A nanobody against a bacterial hypoxanthine phosphoribosyltransferase

This site on hypoxanthine phosphoribosyltransferase, a purine salvage enzyme, poses a mixed chemical problem. A helix studded with both positive and negative charges lies beside a loop where acidic residues mingle with hydrophobic ones. A binder has to cover the greasy patches while replacing the water it strips from polar groups.

The target sequence is MSQFLKKNLTKIISVNAINRRVDEIAYDMNSRYRSKSPLVIGVLNGSFIFFADLVRALNIDIEISFIKARSYIGKQKSGIIKFDFFNFDKIKGKDIIIVEDIIDTGSTVSEIRNKMINKANSVAIVALLLKPKKAKVNFEIDWVGFEIPDEFVVGYGLDYDQKFRNLKGIYQRI

The starting nanobody is EVQLVESGGGVVQPGGSLRLSCVASRIGYRLFVMAWYRQTPGNQRDWLATILSGGTAFYADSVKGRFTVSRDNAKNTVYLQMNSLRPEDTALYYCRDGSRRYWGQGTLVTVSS

Here is the predicted structure of the unmutated complex.
Amino acid sequence: MSQFLKKNLTKIISVNAINRRVDEIAYDMNSRYRSKSPLVIGVLNGSFIFFADLVRALNIDIEISFIKARSYIGKQKSGIIKFDFFNFDKIKGKDIIIVEDIIDTGSTVSEIRNKMINKANSVAIVALLLKPKKAKVNFEIDWVGFEIPDEFVVGYGLDYDQKFRNLKGIYQRI
Amino acid sequence: EVQLVESGGGVVQPGGSLRLSCVASRIGYRLFVMAWYRQTPGNQRDWLATILSGGTAFYADSVKGRFTVSRDNAKNTVYLQMNSLRPEDTALYYCRDGSRRYWGQGTLVTVSS
């Protein structure tokens, strides 16, 4: 089943370009949070590789946690987002960094931010990928790895049907 | 503080060309992944192109083939070459730091007969 998609993928961002970009983002993060101990929150599942590489590139004191977003199961109510693995009561007074793999429409990251912005000391968002033509957010995304066209992509944690997450680079369908 | 400084805008006839430049205001601030956007009054900013530190570029469909983004890392400068300009390209043009902390003042491009 996944063999059809493998035949029709082309690499658009190499693993070396991603590694360089992670280091560039981390360099700026280390400076911005130099005297702080932020809580870095990975949005599962897709961000797990980007999250791991990013936090290992940071040389400030951090805490880490994860949040999983899932759509409400109901054919007509897909706009409701539920969250697992995270206690929103634990963010009071903290500097928060939300780590996303890709911001498409921005619905998930917006909902997470909305639950945090009035409790946390600060909330920043880092996304490896942004589709700027599709994004419908009314706040700034603090770090973007790469702005890309509105194309279907897999690899480096991004999936199709849970496949291809382990590809080293980022690929789009031909 | 650091500001991104766009230049090279102006008034040009349809079919004409302009080259925009983007630099940082502070010596020693390095430009990494950079993007170009444009904005018309009352509208959201439109993404146009992204250039990676190594020079690889991505383009929005609306400008692909007419616009070329490039960089000179020795000069710490990013460029947008705009060819075959049309009246709908009239806008305020911005470069954007990939860390999104630094946002330029913009340079105005007017395409009119």

Residues are numbered sequentially along each chain, without an antibody numbering scheme. All structures and changes in binding described here come from computation, not experiment. Each trial alters the current lead, which at first is the starting nanobody.

1. What happens with F32V, A35F, S99D and R100L together? Predicted affinity decreases sharply, and no reliable pose emerges. In the lead, Phe32 rests on target Glu24, while Arg100 forms a salt bridge with target Glu147. Leucine cannot supply that charge, and Asp99 would sit near target acids, so both are plausible culprits.

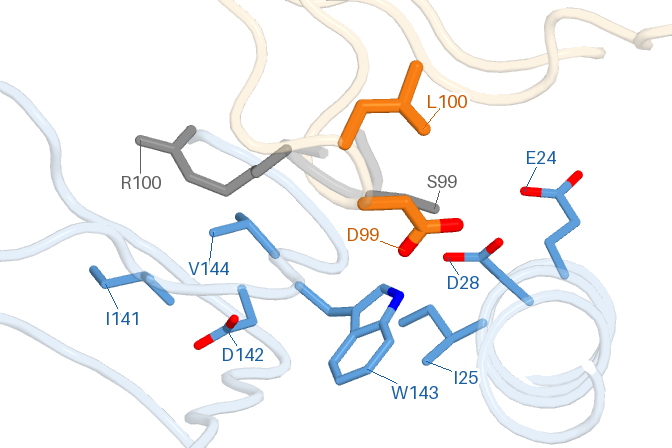
R100L and S99D on the lead's pose near target Asp28, Ile141 and Val144, with old side chains gray, new ones orange and the target blue. Here and below, any dashes link polar atoms that lie close in one sampled model; a bond that most other predictions lack is treated as absent in the text.

2. How do L52I, G55E, F58L and G98K fare? They bring a large decrease in predicted affinity and leave the binding mode uncertain. Binder Gly98 makes a backbone hydrogen bond with target Val144, and a long lysine may crowd that close approach.

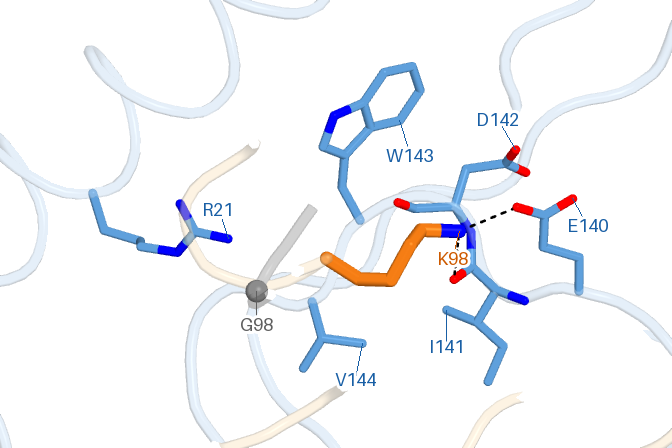
G98K near target Arg21 and Val144.

3. What about T50L, L52V, S53K and G98L? Predicted affinity decreases steeply, with no trustworthy pose. The hydroxyl-bearing Thr50 and Ser53 of the binder hydrogen-bond to the target's Glu147 backbone and Glu24, respectively. Leucine at 50 has no polar side chain to offer, though the blame cannot be assigned.

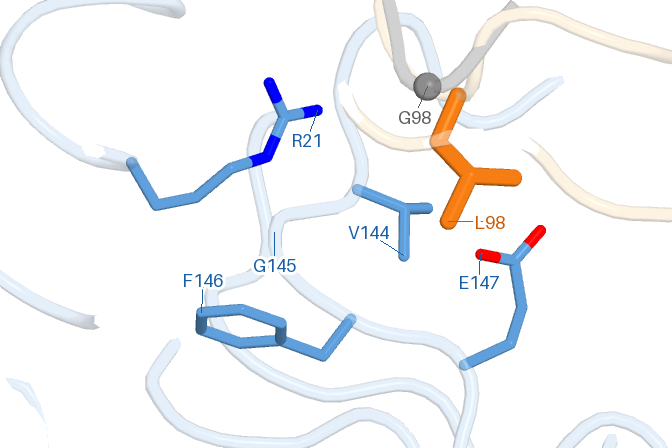
G98L on the lead's pose, near target Val144 and Glu147.

4. What does F58L do alone? Predicted affinity increases, and this variant becomes the current lead. The binder's phenylalanine lay against target Ile12, Ile13, Ile148 and Pro149, whereas leucine only grazes Ile12, Glu147 and Ile148. Lighter contact does not explain the gain, but a smaller side chain may let the surfaces settle together.

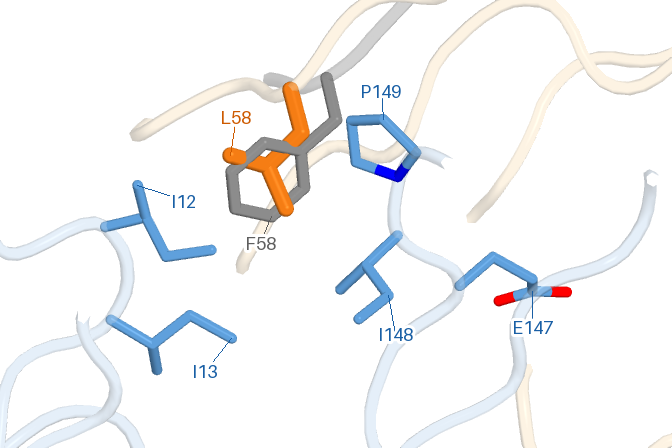
F58L near target Ile12, Ile13, Ile148 and Pro149.

5. How does G98N perform? The result is a large decrease in predicted affinity. Binder Asn98 keeps the backbone bond to target Val144 and adds a hydrogen bond to Glu147, and further contacts appear elsewhere. These apparent gains leave the loss unexplained.

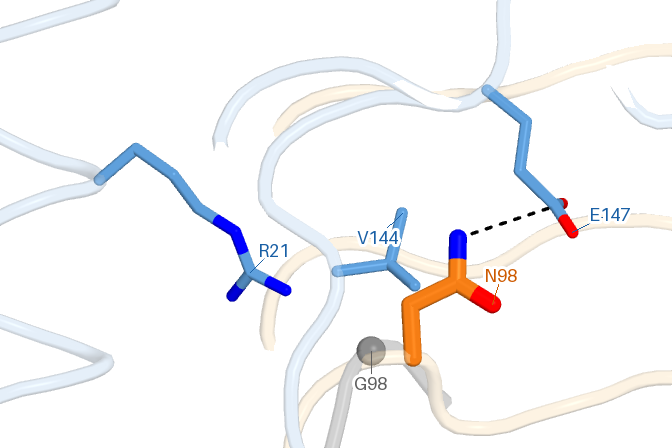
G98N with target Arg21, Val144 and Glu147.

6. What is the effect of L52V? Predicted affinity decreases. Both binder side chains touch target Phe146, but valine is a carbon shorter and probably covers this hydrophobic patch less well.

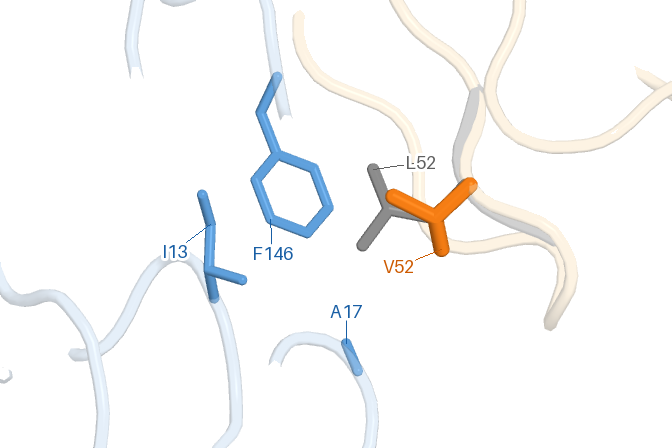
L52V beside target Ile13, Ala17 and Phe146.

7. Where do G28T, R30D, G55E and G98L take the design? To a large decrease in predicted affinity, in a different pose. Binder Asp30 gains a salt bridge to target Arg20, while the backbone at binder position 98 trades target Val144 for Glu147. The new ion pair apparently cannot make up for the rearrangement.

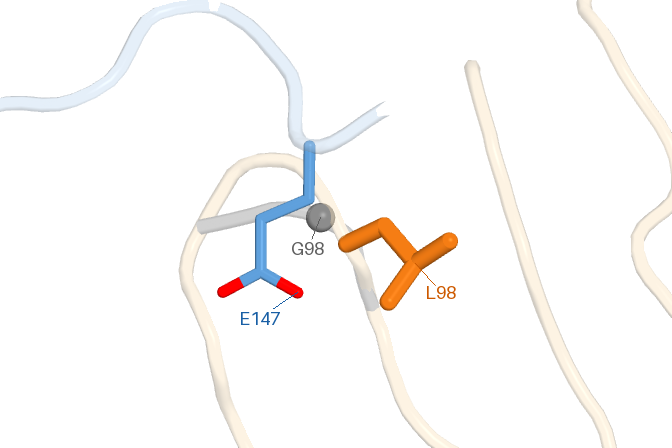
G98L at target Glu147, with the lead overlaid on the variant's pose.

8. What comes of Y59E, G98S, S99V and R101N? Predicted affinity decreases greatly. Binder Ser98 hydrogen-bonds to target Glu147, Val99 meets target Arg21 and Ile25, and Asn101 removes a positive charge that lay near target Arg32. However, the backbone bond to target Val144 disappears, as does binder Ser53's bond to Glu24, and those losses may matter more.

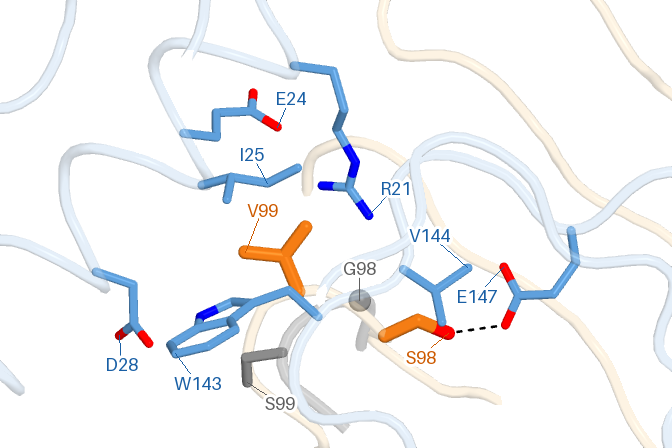
S99V and G98S among target Arg21, Ile25, Val144 and Glu147.

9. And L52F, T56S, G98N and S99N? Predicted affinity increases, and all four join Leu58 in the current lead. Binder Phe52 extends beyond target Phe146 to Ile13 and Ala17, while Ser56 makes no lasting contact. Asn98 keeps the Val144 bond and adds bonds to target Arg21 and Glu147. Asn99, replacing a loosely touching serine, hydrogen-bonds to target Arg21, Glu24 and Trp143. Amides both donate and accept hydrogen bonds, which suits this mixed surface. Since G98N alone lowered predicted affinity, its value seems to depend on its companions.

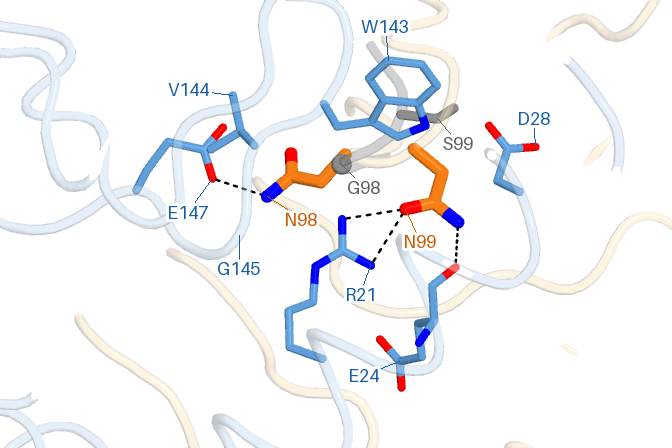
G98N and S99N with target Arg21, Glu24, Trp143, Val144 and Glu147.

10. How does the lead respond to A35N, S53R, N98M and R100T? With a steep decrease in predicted affinity and no dependable pose. Methionine lacks the amide that binder Asn98 offers target Glu147. Threonine cannot form the salt bridge that binder Arg100 now makes with target Asp28. Either loss could contribute.

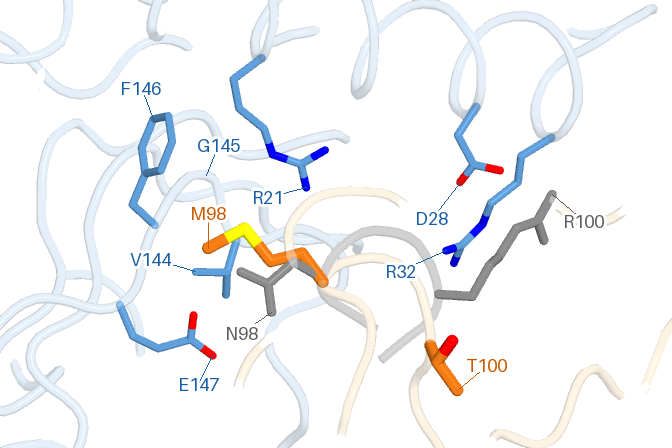
N98M and R100T on the lead's pose, near target Asp28, Val144 and Glu147.

11. What follows from V33Y, F52P, S53G and L58F? Predicted affinity decreases sharply, and the pose shifts. Binder Tyr33 keeps target Arg21 but loses Phe146, Pro52 and Gly53 make no stable contact, and Phe58 only brushes the surface. Binder Trp47 also leaves target Ile148 and Pro149, suggesting that the hydrophobic contacts support one another.

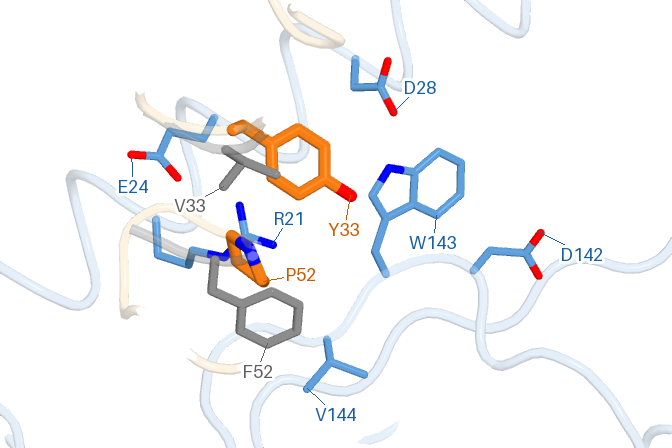
V33Y and F52P with target Arg21, Glu24 and Trp143, the lead overlaid on the variant's pose.

12. What does N98P change? Predicted affinity decreases by a wide margin. Binder Pro98 retains the backbone bond to target Val144 but loses the bonds to Arg21 and Glu147. Binder Asn99 and Arg101 also lose bonds to the target's backbone, so the rigid ring probably distorts the CDR3 loop.

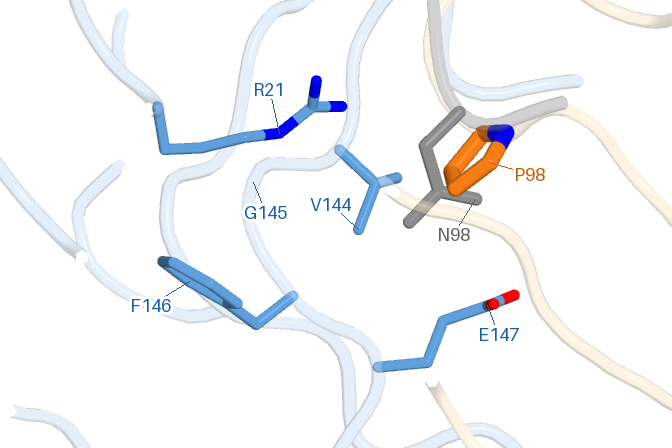
N98P near target Arg21, Val144 and Glu147.

13. How do T50R, F52M, N98I and R101I work out? A large decrease in predicted affinity results, without a credible pose. In the lead, Thr50, Asn98 and Arg101 all engage target Glu147, the last through a salt bridge. Two isoleucines could leave that carboxylate short of polar partners.

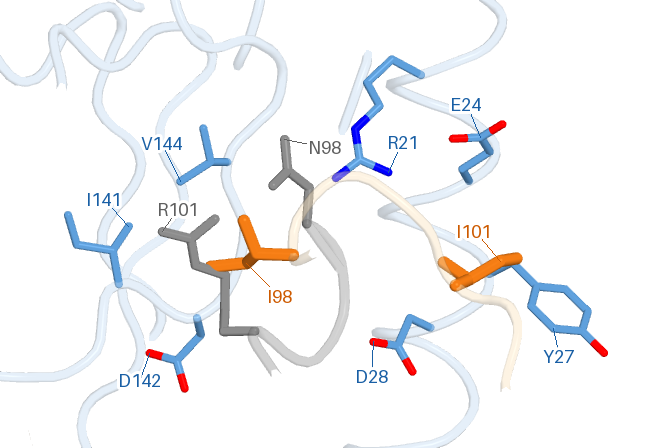
N98I and R101I with target Arg21, Ile141 and Val144.

14. What about F52Y, S53D, L58Y and N99D? Predicted affinity decreases heavily, and the pose is unresolved. Binder positions 53 and 99 face target Glu24 and Asp28, so aspartates there probably meet repulsion. The tyrosines also bring hydroxyls to hydrophobic patches.

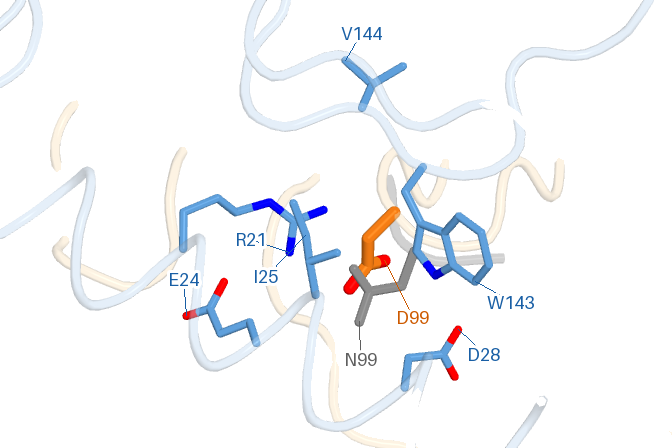
N99D on the lead's pose, near target Arg21, Glu24 and Asp28.

15. What do V33D, F52L, R100Y and R101K produce? A sharp decrease in predicted affinity, with no well-defined complex. Binder Asp33 would put a charge against target Phe146, and Tyr100 gives up the salt bridge to target Asp28. Lys101 stays positive but lacks arginine's broad hydrogen-bonding head.

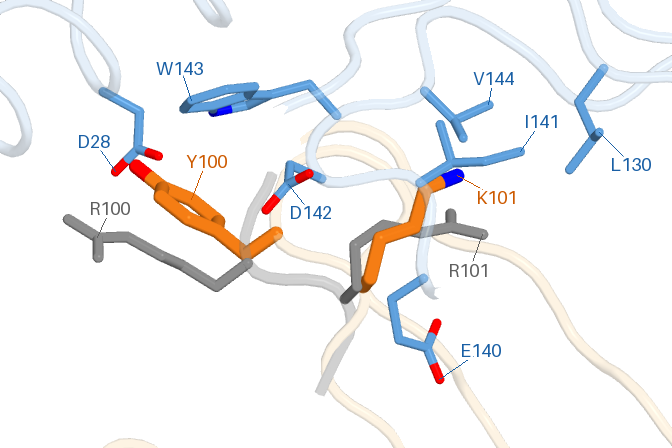
R101K and R100Y on the lead's pose, near target Asp28, Ile141 and Val144.

16. How do F32M, F52Y, N98L and R101Q compare with the lead? Predicted affinity decreases drastically, and no pose can be trusted. Binder Phe32 lies against target Glu24 and Tyr27, a fit that flexible methionine may not match. Leu98 and Gln101 also withdraw an amide and a positive charge from target Glu147.

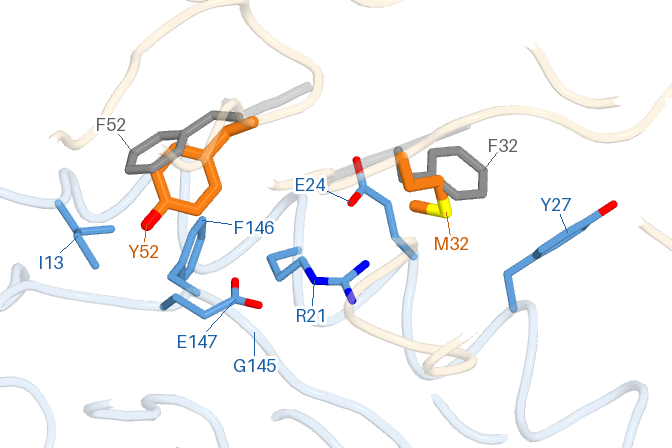
F52Y and F32M on the lead's pose, near target Ile13, Tyr27 and Phe146.

17. What happens with F32G, S53R, G54R and R101N? There is a large decrease in predicted affinity, and the pose is uncertain. Glycine removes the binder's ring from target Tyr27, and Asn101 cannot form a salt bridge with target Glu147. Binder Arg54 may also be repelled by nearby target Arg20.

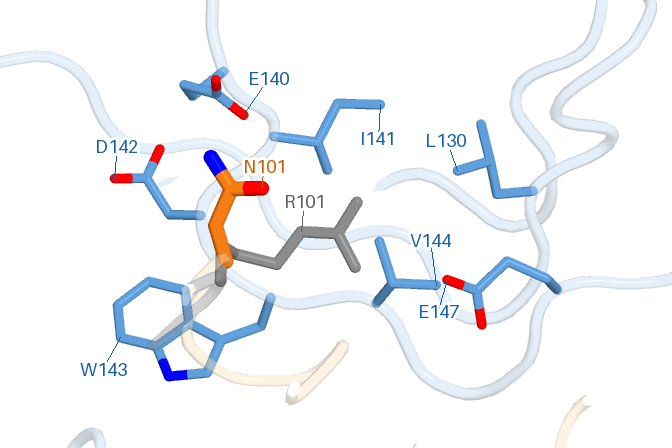
R101N on the lead's pose, near target Ile141, Val144 and Glu147.

The best design overall comes from trial 9 and carries L52F, T56S, F58L, G98N and S99N. Its modelled interface is confident, and its predicted affinity is far above that of the starting nanobody.

Its sequence is EVQLVESGGGVVQPGGSLRLSCVASRIGYRLFVMAWYRQTPGNQRDWLATIFSGGSALYADSVKGRFTVSRDNAKNTVYLQMNSLRPEDTALYYCRDNNRRYWGQGTLVTVSS

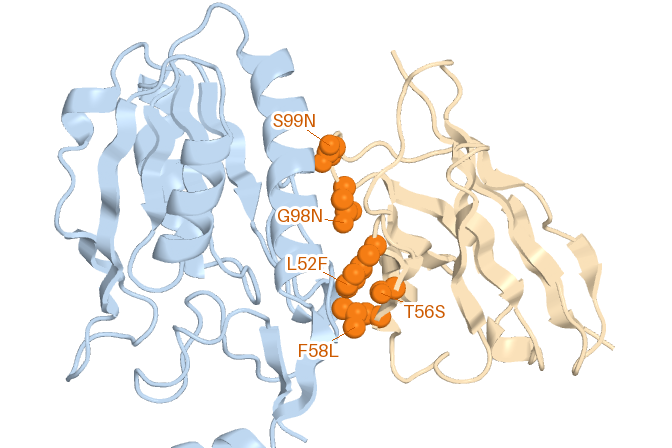
The final complex, with the target pale blue, the binder pale orange and side chains that differ from the start as orange spheres.

The predictions favor hydrophobic cover on one side of the site. Binder Val33 and a large side chain at 52 cover target Phe146, Trp47 lies on Ile148 and Pro149, and Phe32 meets Tyr27. At binder position 58, leucine does better than phenylalanine.

On the polar side, they favor hydrogen-bond donors and positive charges facing the target's acids. Binder Tyr37, Thr50, Asn98 and Arg101 surround target Glu147, while Ser53 serves Glu24, Arg96 serves Glu140 and Arg100 serves Asp28. The asparagines at binder positions 98 and 99 link the helix to the loop around target Val144, although they are supported only as part of a combination that includes Phe52.

The clearest things to avoid in the binder are valine at 52, proline at 98 and G98N on its own. Combinations that remove CDR3 arginines or put acids opposite target Glu24 and Asp28 are also disfavored, though no trial isolates those effects.